Interviewer: This site on nuclear transport factor 2, from ray-finned fish, mixes oily side chains with charged groups and exposed backbone. How does a small helical binder cover the first without stranding the others away from water?

The target is: MAEKPIWEQIGSGFVQHYYHQFDTDRVKLADLYTDASCLTWEGEGFQGKNAIMTKLNSLPFQTIQHSITAQDHHPTPDNCVMSMVMGQLKADQDQVMGFQQVFLLKNLDNKWVCTNDMFRLALHNFGA

The starting minibinder is: NIKRARLIRQYKKALRNFKRAVKKLRDFKKSDKGKDPVKERWALLKIHMYALYLRRLARKIAQ

Co-folded model of the target and the binder:
């Protein structure tokens, strides 16, 4: 029987939705962040939904596609879900780049949102 | 051998793309549009990625 733990279901569902939304209509990612959310993007910190969305919308590609290589999900003691993603992305016609990303997911008003987000290009790993 | 020839073709294509990315950054920095630090950071990350990719291909070709 292939019944998964609830945190794996929550995490994988969020991650699938996140990258689909990122790749099709990046502006709508705002619904997945809050005023308390923080992002570290390649070592630079951004605090709050507005700063996060300004950064993500400033990225200078016209098209992007993410593909997930691996993902892991853990429950936290305070009823959040920690999700780690390893994958590849292709921006415009550039060579595929690896990436890694960690999300902390919190349920607010029956909606899973991202309160912590850490993203890096996998510039040290070119095995995939 | 076929595998080595394929790697050399990949290397040559990646080298062209690397050179194009470097040229685009140089042209961008000469224009008034080169005052956008987000675009500059992204361009530098792409150049770094291509440099590492070329290094990996070169190591595979040398095997």
């Amino acid at each position: 029987m292939a019944e998964k733990p609830i945190w794996e279901q929550i995490g994988s569902g969020f991650v699938q939705h996140y990258y689909h939304q990122f790749d099709t209509d990046r502006v709508k990612l705002a619904d997945l962040y809050t005023d308390a959310s923080c992002l570290t993007w390649e070592g630079e910190g951004f605090q709050g939904k507005n700063a996060i969305m300004t950064k993500l919308n400033s990225l200078p590609f016209q098209t992007i596609q993410h593909s997930i290589t691996a993902q892991d999900h853990h429950p936290t003691p305070d009823n959040c879900v920690m999700s780690m993603v390893m994958g590849q992305l292709k921006a415009d016609q550039d060579q595929v780049m690896g990436f890694q990303q960690v999300f902390l997911l919190k349920n607010l008003d029956n909606k899973w949102v991202c309160t912590n987000d850490m993203f890096r290009l996998a510039l040290h790993n070119f095995g995939a | 051998n076929i595998k080595r020839a394929r790697l050399i073709r990949q290397y040559k294509k990646a080298l062209r793309n690397f050179k194009r990315a470097v040229k685009k950054l140089r042209d961008f920095k000469k224009s008034d549009k080169g005052k956008d630090p987000v675009k500059e950071r992204w361009a530098l990350l792409k150049i770094h990625m291509y440099a590492l990719y070329l290094r990996r291909l070169a190591r595979k070709i040398a095997q």

Designer: It begins with its second helix, setting W42, L45 and M49 against hydrophobic surface while R41 and K46 pair with the target's E42 and D94. All structures and binding effects here are computed, not measured.

Interviewer: Is R41N+L45Y+K46Y+M49V likely to gain or lose affinity?

Designer: Likely to lose it, so the start remains the baseline. The changes remove both of those charged side chains and reshape two hydrophobic ones. No reliable pose emerges, so I can't single out a cause.

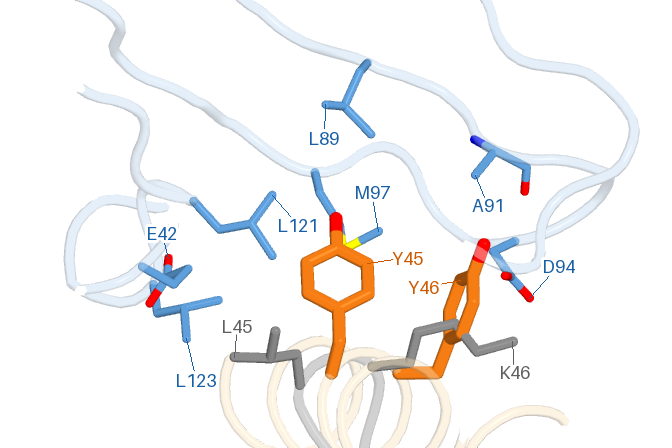
L45Y+K46Y laid onto the starting pose, with old side chains gray, new ones orange, and target residues including E42, D94 and L121 blue. Throughout, dashed lines are the polar contacts of just the one model drawn; the text goes by what most predictions agree on, which may be fewer bonds.

Interviewer: Quick check on L45F+K46R: gain, loss, or wash?

Designer: A predicted loss. In the baseline, L45 rests against target W41, E42 and L121, and K46 pairs with target D94. Greasiness and charge are preserved, so shape may be the trouble, but the variant can't be placed with confidence.

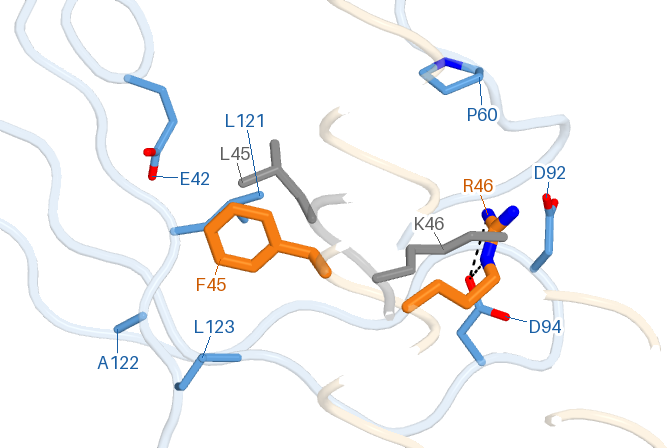
L45F+K46R near target E42, D94 and L121.

Interviewer: What affinity change is expected for M49Y+Y50F?

Designer: A large increase, making this the baseline. Y49 keeps methionine's contacts with target M97 and L123, trades F126 for A122, and hydrogen-bonds to the G98 backbone. F50 gives up a bond to the target's Q95 backbone but lies against Q95 and M97. Tyrosine plausibly suits an oily patch with a polar edge, though the pose also shifts and neither change is isolated.

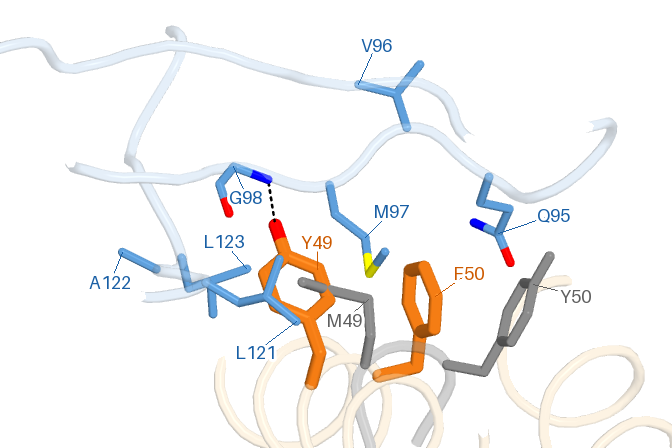
M49Y+Y50F with target Q95, M97, G98 and L123.

Interviewer: Would R41E+K60E be likely to gain or lose?

Designer: Likely neither, and the baseline stays. R41 bonds to the target's E42 backbone and, in the shifted pose, pairs with E44. Glutamate pairs with target K55 instead but sits near E44's like charge, perhaps an even trade. E60 lets go of target A128.

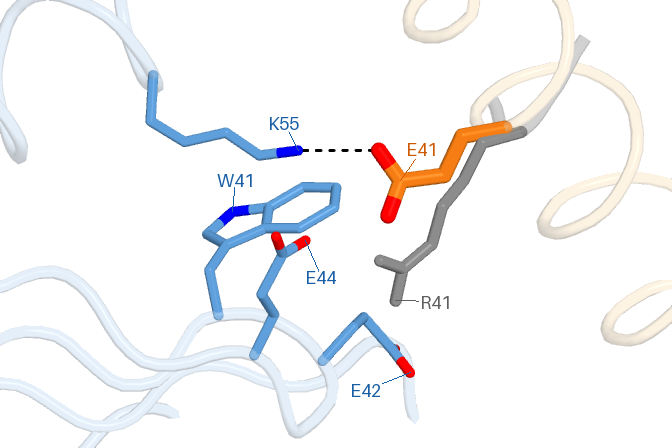
R41E among target E42, E44 and K55.

Interviewer: And R41E+Y53A: gain, loss, or wash?

Designer: A loss, as modelled. Y53's ring leaves target L123, and the alanine meets F126 instead. I suspect the missing ring, since R41E was tolerated in the previous step, although here the binder's E41 also lacks a steady partner.

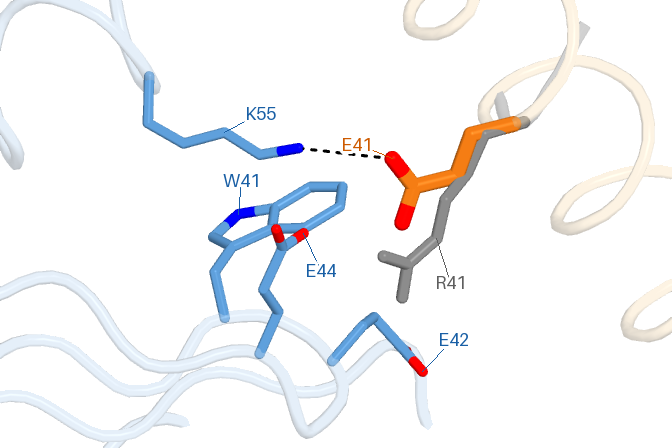
R41E beside target W41, E42, E44 and K55.

Interviewer: How should affinity move with R41E+R56L?

Designer: No predicted change to speak of, so it isn't kept. The glutamate again pairs with target K55. Leucine loses R56's contacts with target L123 and the H124 backbone, while the binder's first helix picks up target Q95, possibly compensating.

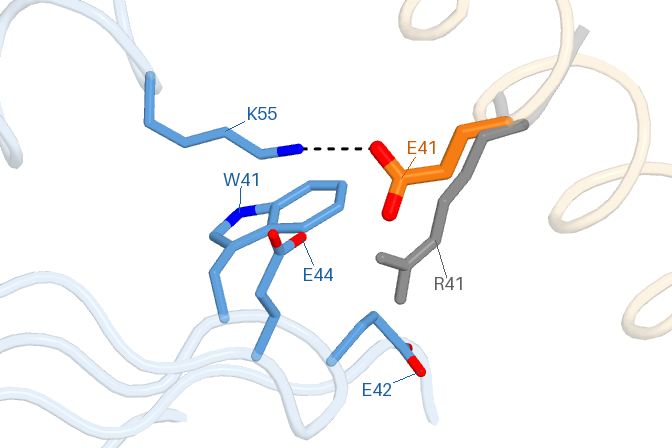
R41E with target E44 and K55.

Interviewer: Assess L45M+K46L for me.

Designer: Likely to lose affinity. M45 keeps target W41 and E42 and adds L121. L46 still touches target M97 but cannot form lysine's salt bridge to D94, and the binder's W42 slips off M97. The lost charge pair is a plausible cause.

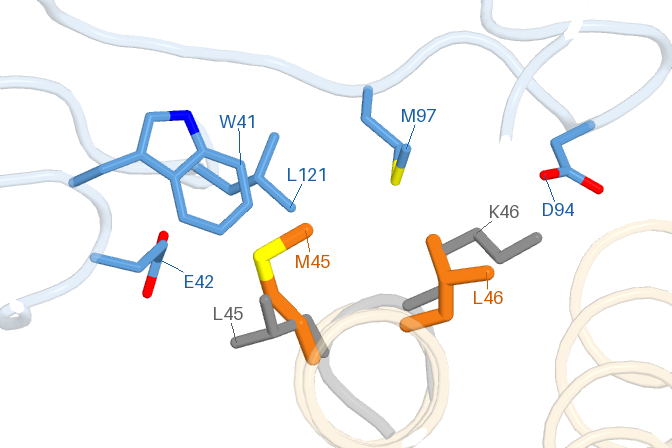
L45M+K46L against target W41, D94, M97 and L121.

Interviewer: Gain, loss, or wash for V38L+W42F+Y53H+K60R?

Designer: A large predicted loss, with no dependable pose. In the baseline, W42 spans target W41, P60, F61 and M97, while V38, Y53 and K60 meet target S58, L123 and A128 respectively. Shrinking that broad tryptophan could be costly, but four changes share the blame.

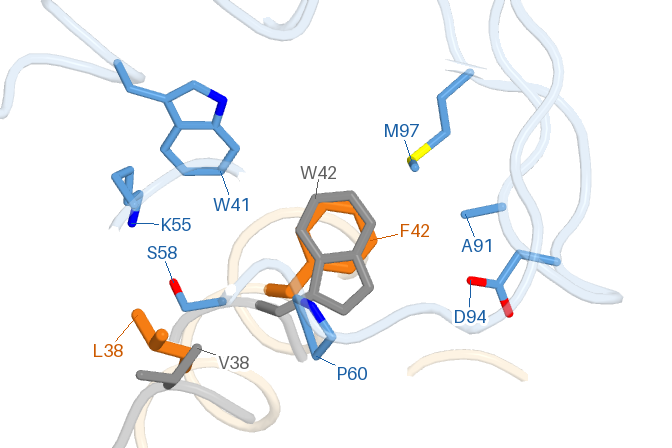
V38L+W42F near target W41, S58, P60 and M97.

Interviewer: What do you expect from I2A+K13L+R41E+L52A?

Designer: An increase in predicted affinity, and all four are carried forward. K13 had no steady contact, whereas L13 lies against target Q95, which also gains hydrogen bonds from the binder's A14 backbone and N17. The new glutamate pairs with target K55. Position 2 stays off the target, and position 52 still only grazes it. Better seating of the first helix is my inference.

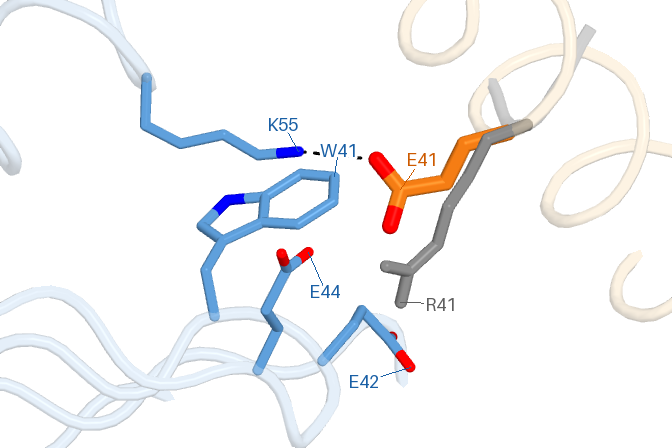
R41E alongside target E42, E44 and K55.

Interviewer: Is Q10K+H48A likely to strengthen or weaken binding?

Designer: Likely to weaken it. Q10 only brushes target Q95 and A128, K10 holds nothing steadily, and position 48 has no stable contact either way. The binder's Y53 and R56 stop resting on target L123, so the effect may be indirect. The local contacts don't explain it.

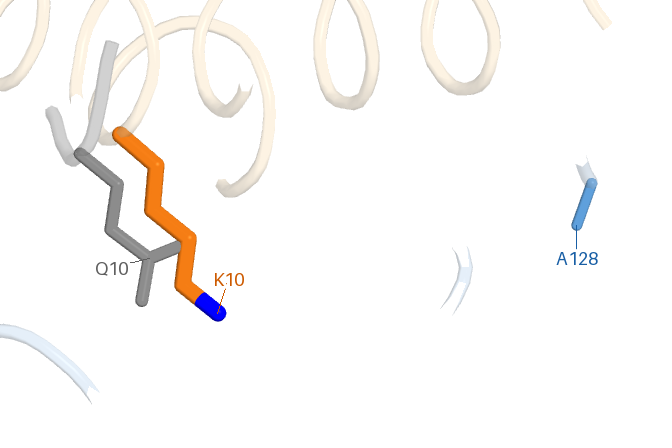
Q10K with target A128.

Interviewer: A quick check on N17S+V38A?

Designer: A predicted gain, and the new baseline. S17 retains asparagine's contact with target D94 and its bond to the Q95 backbone. A38 keeps target S58 but drops L59, and the binder's F50 now reaches target D94. Smaller side chains may let the helices settle more comfortably.

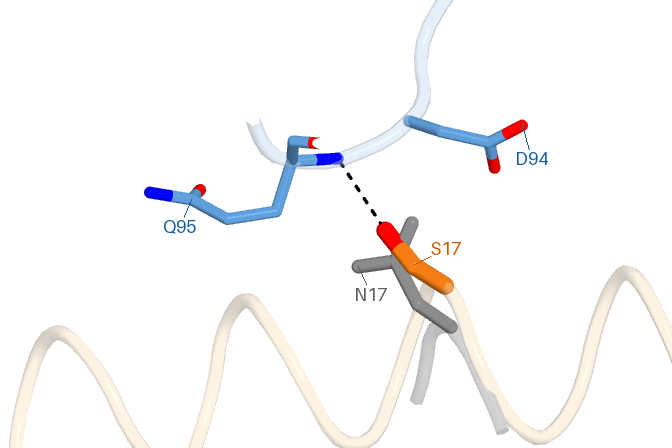
N17S beside target D94 and Q95.

Interviewer: What is the expected change for K24R+F50Y?

Designer: Next to none, so the baseline stands. Position 24 skims the target with either residue. Y50 regains the bond to the target's Q95 backbone but loses D94, and the binder's L13 leaves Q95. Either ring seems acceptable, which suggests Y49 mattered more in the earlier pair.

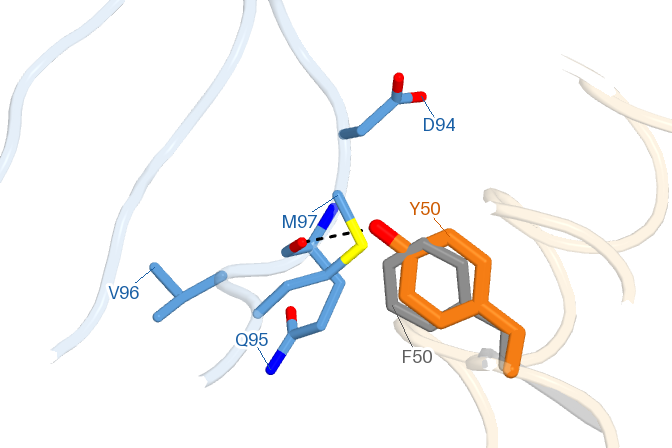
F50Y with target D94, Q95 and M97.

Interviewer: Does R56Q+K60A look likely to gain or lose?

Designer: Neither; predicted affinity holds, and the baseline is unchanged. Q56 only grazes target L123 and H124, where arginine made firm contact, and A60 leaves target A128. The binder's R20 gains a bond to the target's Q93 backbone. These contacts near the helix end appear dispensable.

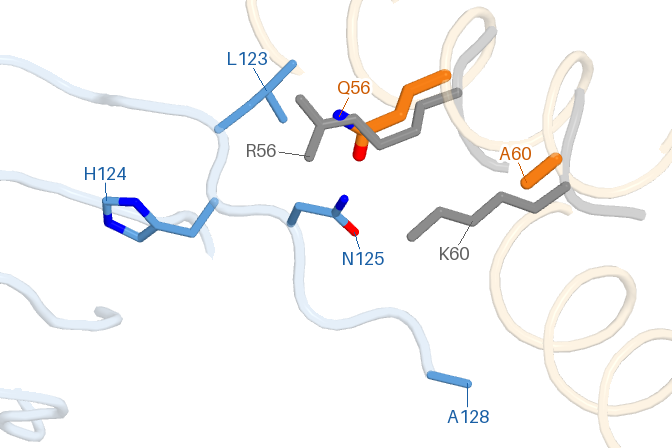
R56Q+K60A near target L123, H124 and A128.

Interviewer: H48A+Y53A: gain, loss, or wash?

Designer: A computed loss. Position 53 again exchanges target L123 for F126, and the binder's R56 loses its hold on L123 and H124. A48 merely brushes L123. Each change has appeared in another losing variant, so either could contribute.

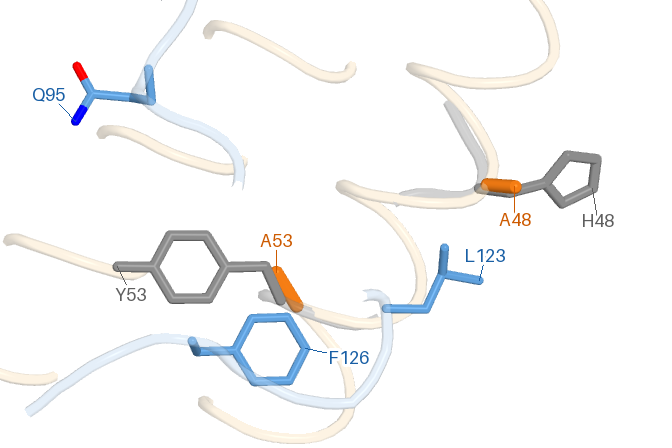
H48A+Y53A with target Q95, L123 and F126.

Interviewer: What should Y49R+F50L do to affinity?

Designer: A large decrease is predicted. R49 abandons target M97 and the G98 backbone. It finds a salt bridge with target E42 and a bond to the L121 backbone, but sits near the target's positive R120. L50 leaves target D94, Q95 and M97 for F126, and the binder's L13 and S17 lose their contacts. The new polar pairings apparently can't replace what the rings provided.

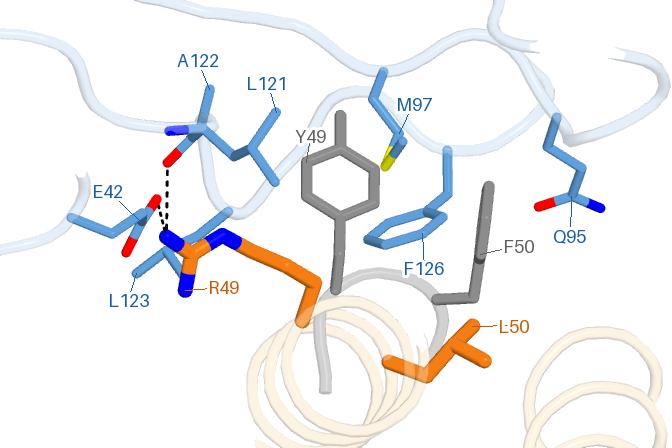
Y49R+F50L among target E42, M97, L121 and F126.

Interviewer: How do you assess A38S+K46F?

Designer: Likely to lose affinity. S38 adds a hydrogen bond to target S58. F46 covers target D94 and M97 but forfeits the salt bridge, and the binder's W42 again comes off M97. Covering a carboxylate with an uncharged ring probably costs more than the serine returns.

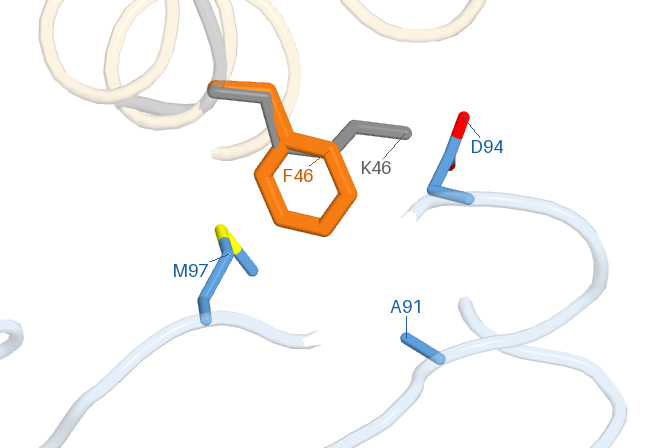
K46F beside target A91, D94 and M97.

Interviewer: Is S17R+L45F a gain, a loss, or a wash?

Designer: A loss, by prediction. R17 bonds to target Q95 but gives up serine's backbone bond and D94 contact. The binder's L13 leaves Q95, and its R20 loses a salt bridge to D94. F45 touches the same target residues as leucine, W41 and E42. Arginine may crowd the first helix, though L45F also appeared in an earlier loss.

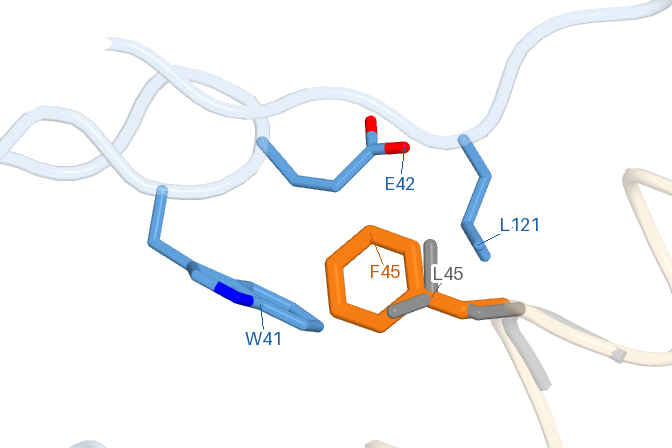
L45F against target W41, E42 and L121.

Interviewer: What is the expected affinity change for A14V+F28L?

Designer: An increase, and both are kept. Alanine hardly reached target Q95, whereas valine rests on it. The binder's Q10 gains a hydrogen bond to Q95, and its Y49 meets target A122. Position 28 has no steady target contact before or after, so valine is the likelier contributor, though L28 could act through the fold.

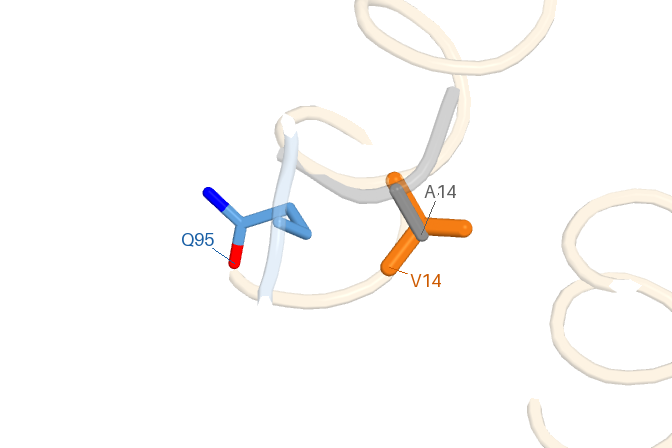
A14V beside target Q95.

Interviewer: Which design comes out best overall?

Designer: That one, predicted to bind far better than the start. It carries I2A+K13L+A14V+N17S+F28L+V38A+R41E+M49Y+Y50F+L52A.

Its sequence is: NAKRARLIRQYKLVLRSFKRAVKKLRDLKKSDKGKDPAKEEWALLKIHYFAAYLRRLARKIAQ

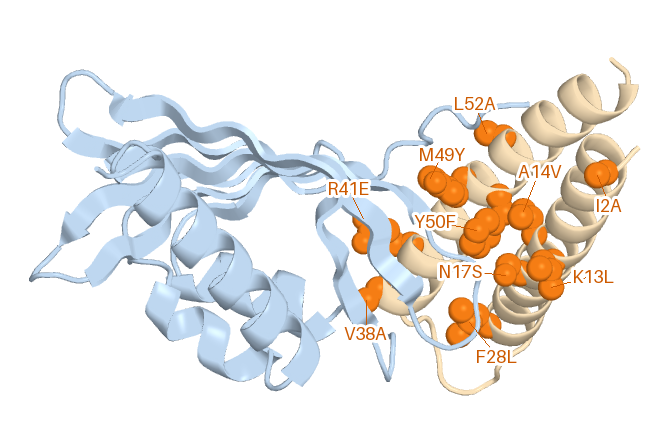
The final complex, with the target pale blue, the binder pale orange, and side chains that differ from the start as orange spheres.

Interviewer: So what does this target want from a binder?

Designer: The predictions favor an aromatic core on the second helix: W42 across target W41, P60, F61 and M97, Y49 reaching the target's G98 backbone, phenylalanine or tyrosine at 50, and Y53 on target L123. Among those rings they favor leucine at 45 and lysine at 46, paired with target D94. On the first helix, they favor modest hydrophobic residues at 13 and 14 around target Q95, with a small hydrogen-bonding residue at 17. Binder position 41 accepts either charge, and 56 and 60 look tolerant.

They disfavor shrinking the rings, replacing L45 or H48, removing the charge at 46, and putting a long side chain at 17. Since the changes came in groups, each of those preferences remains an inference.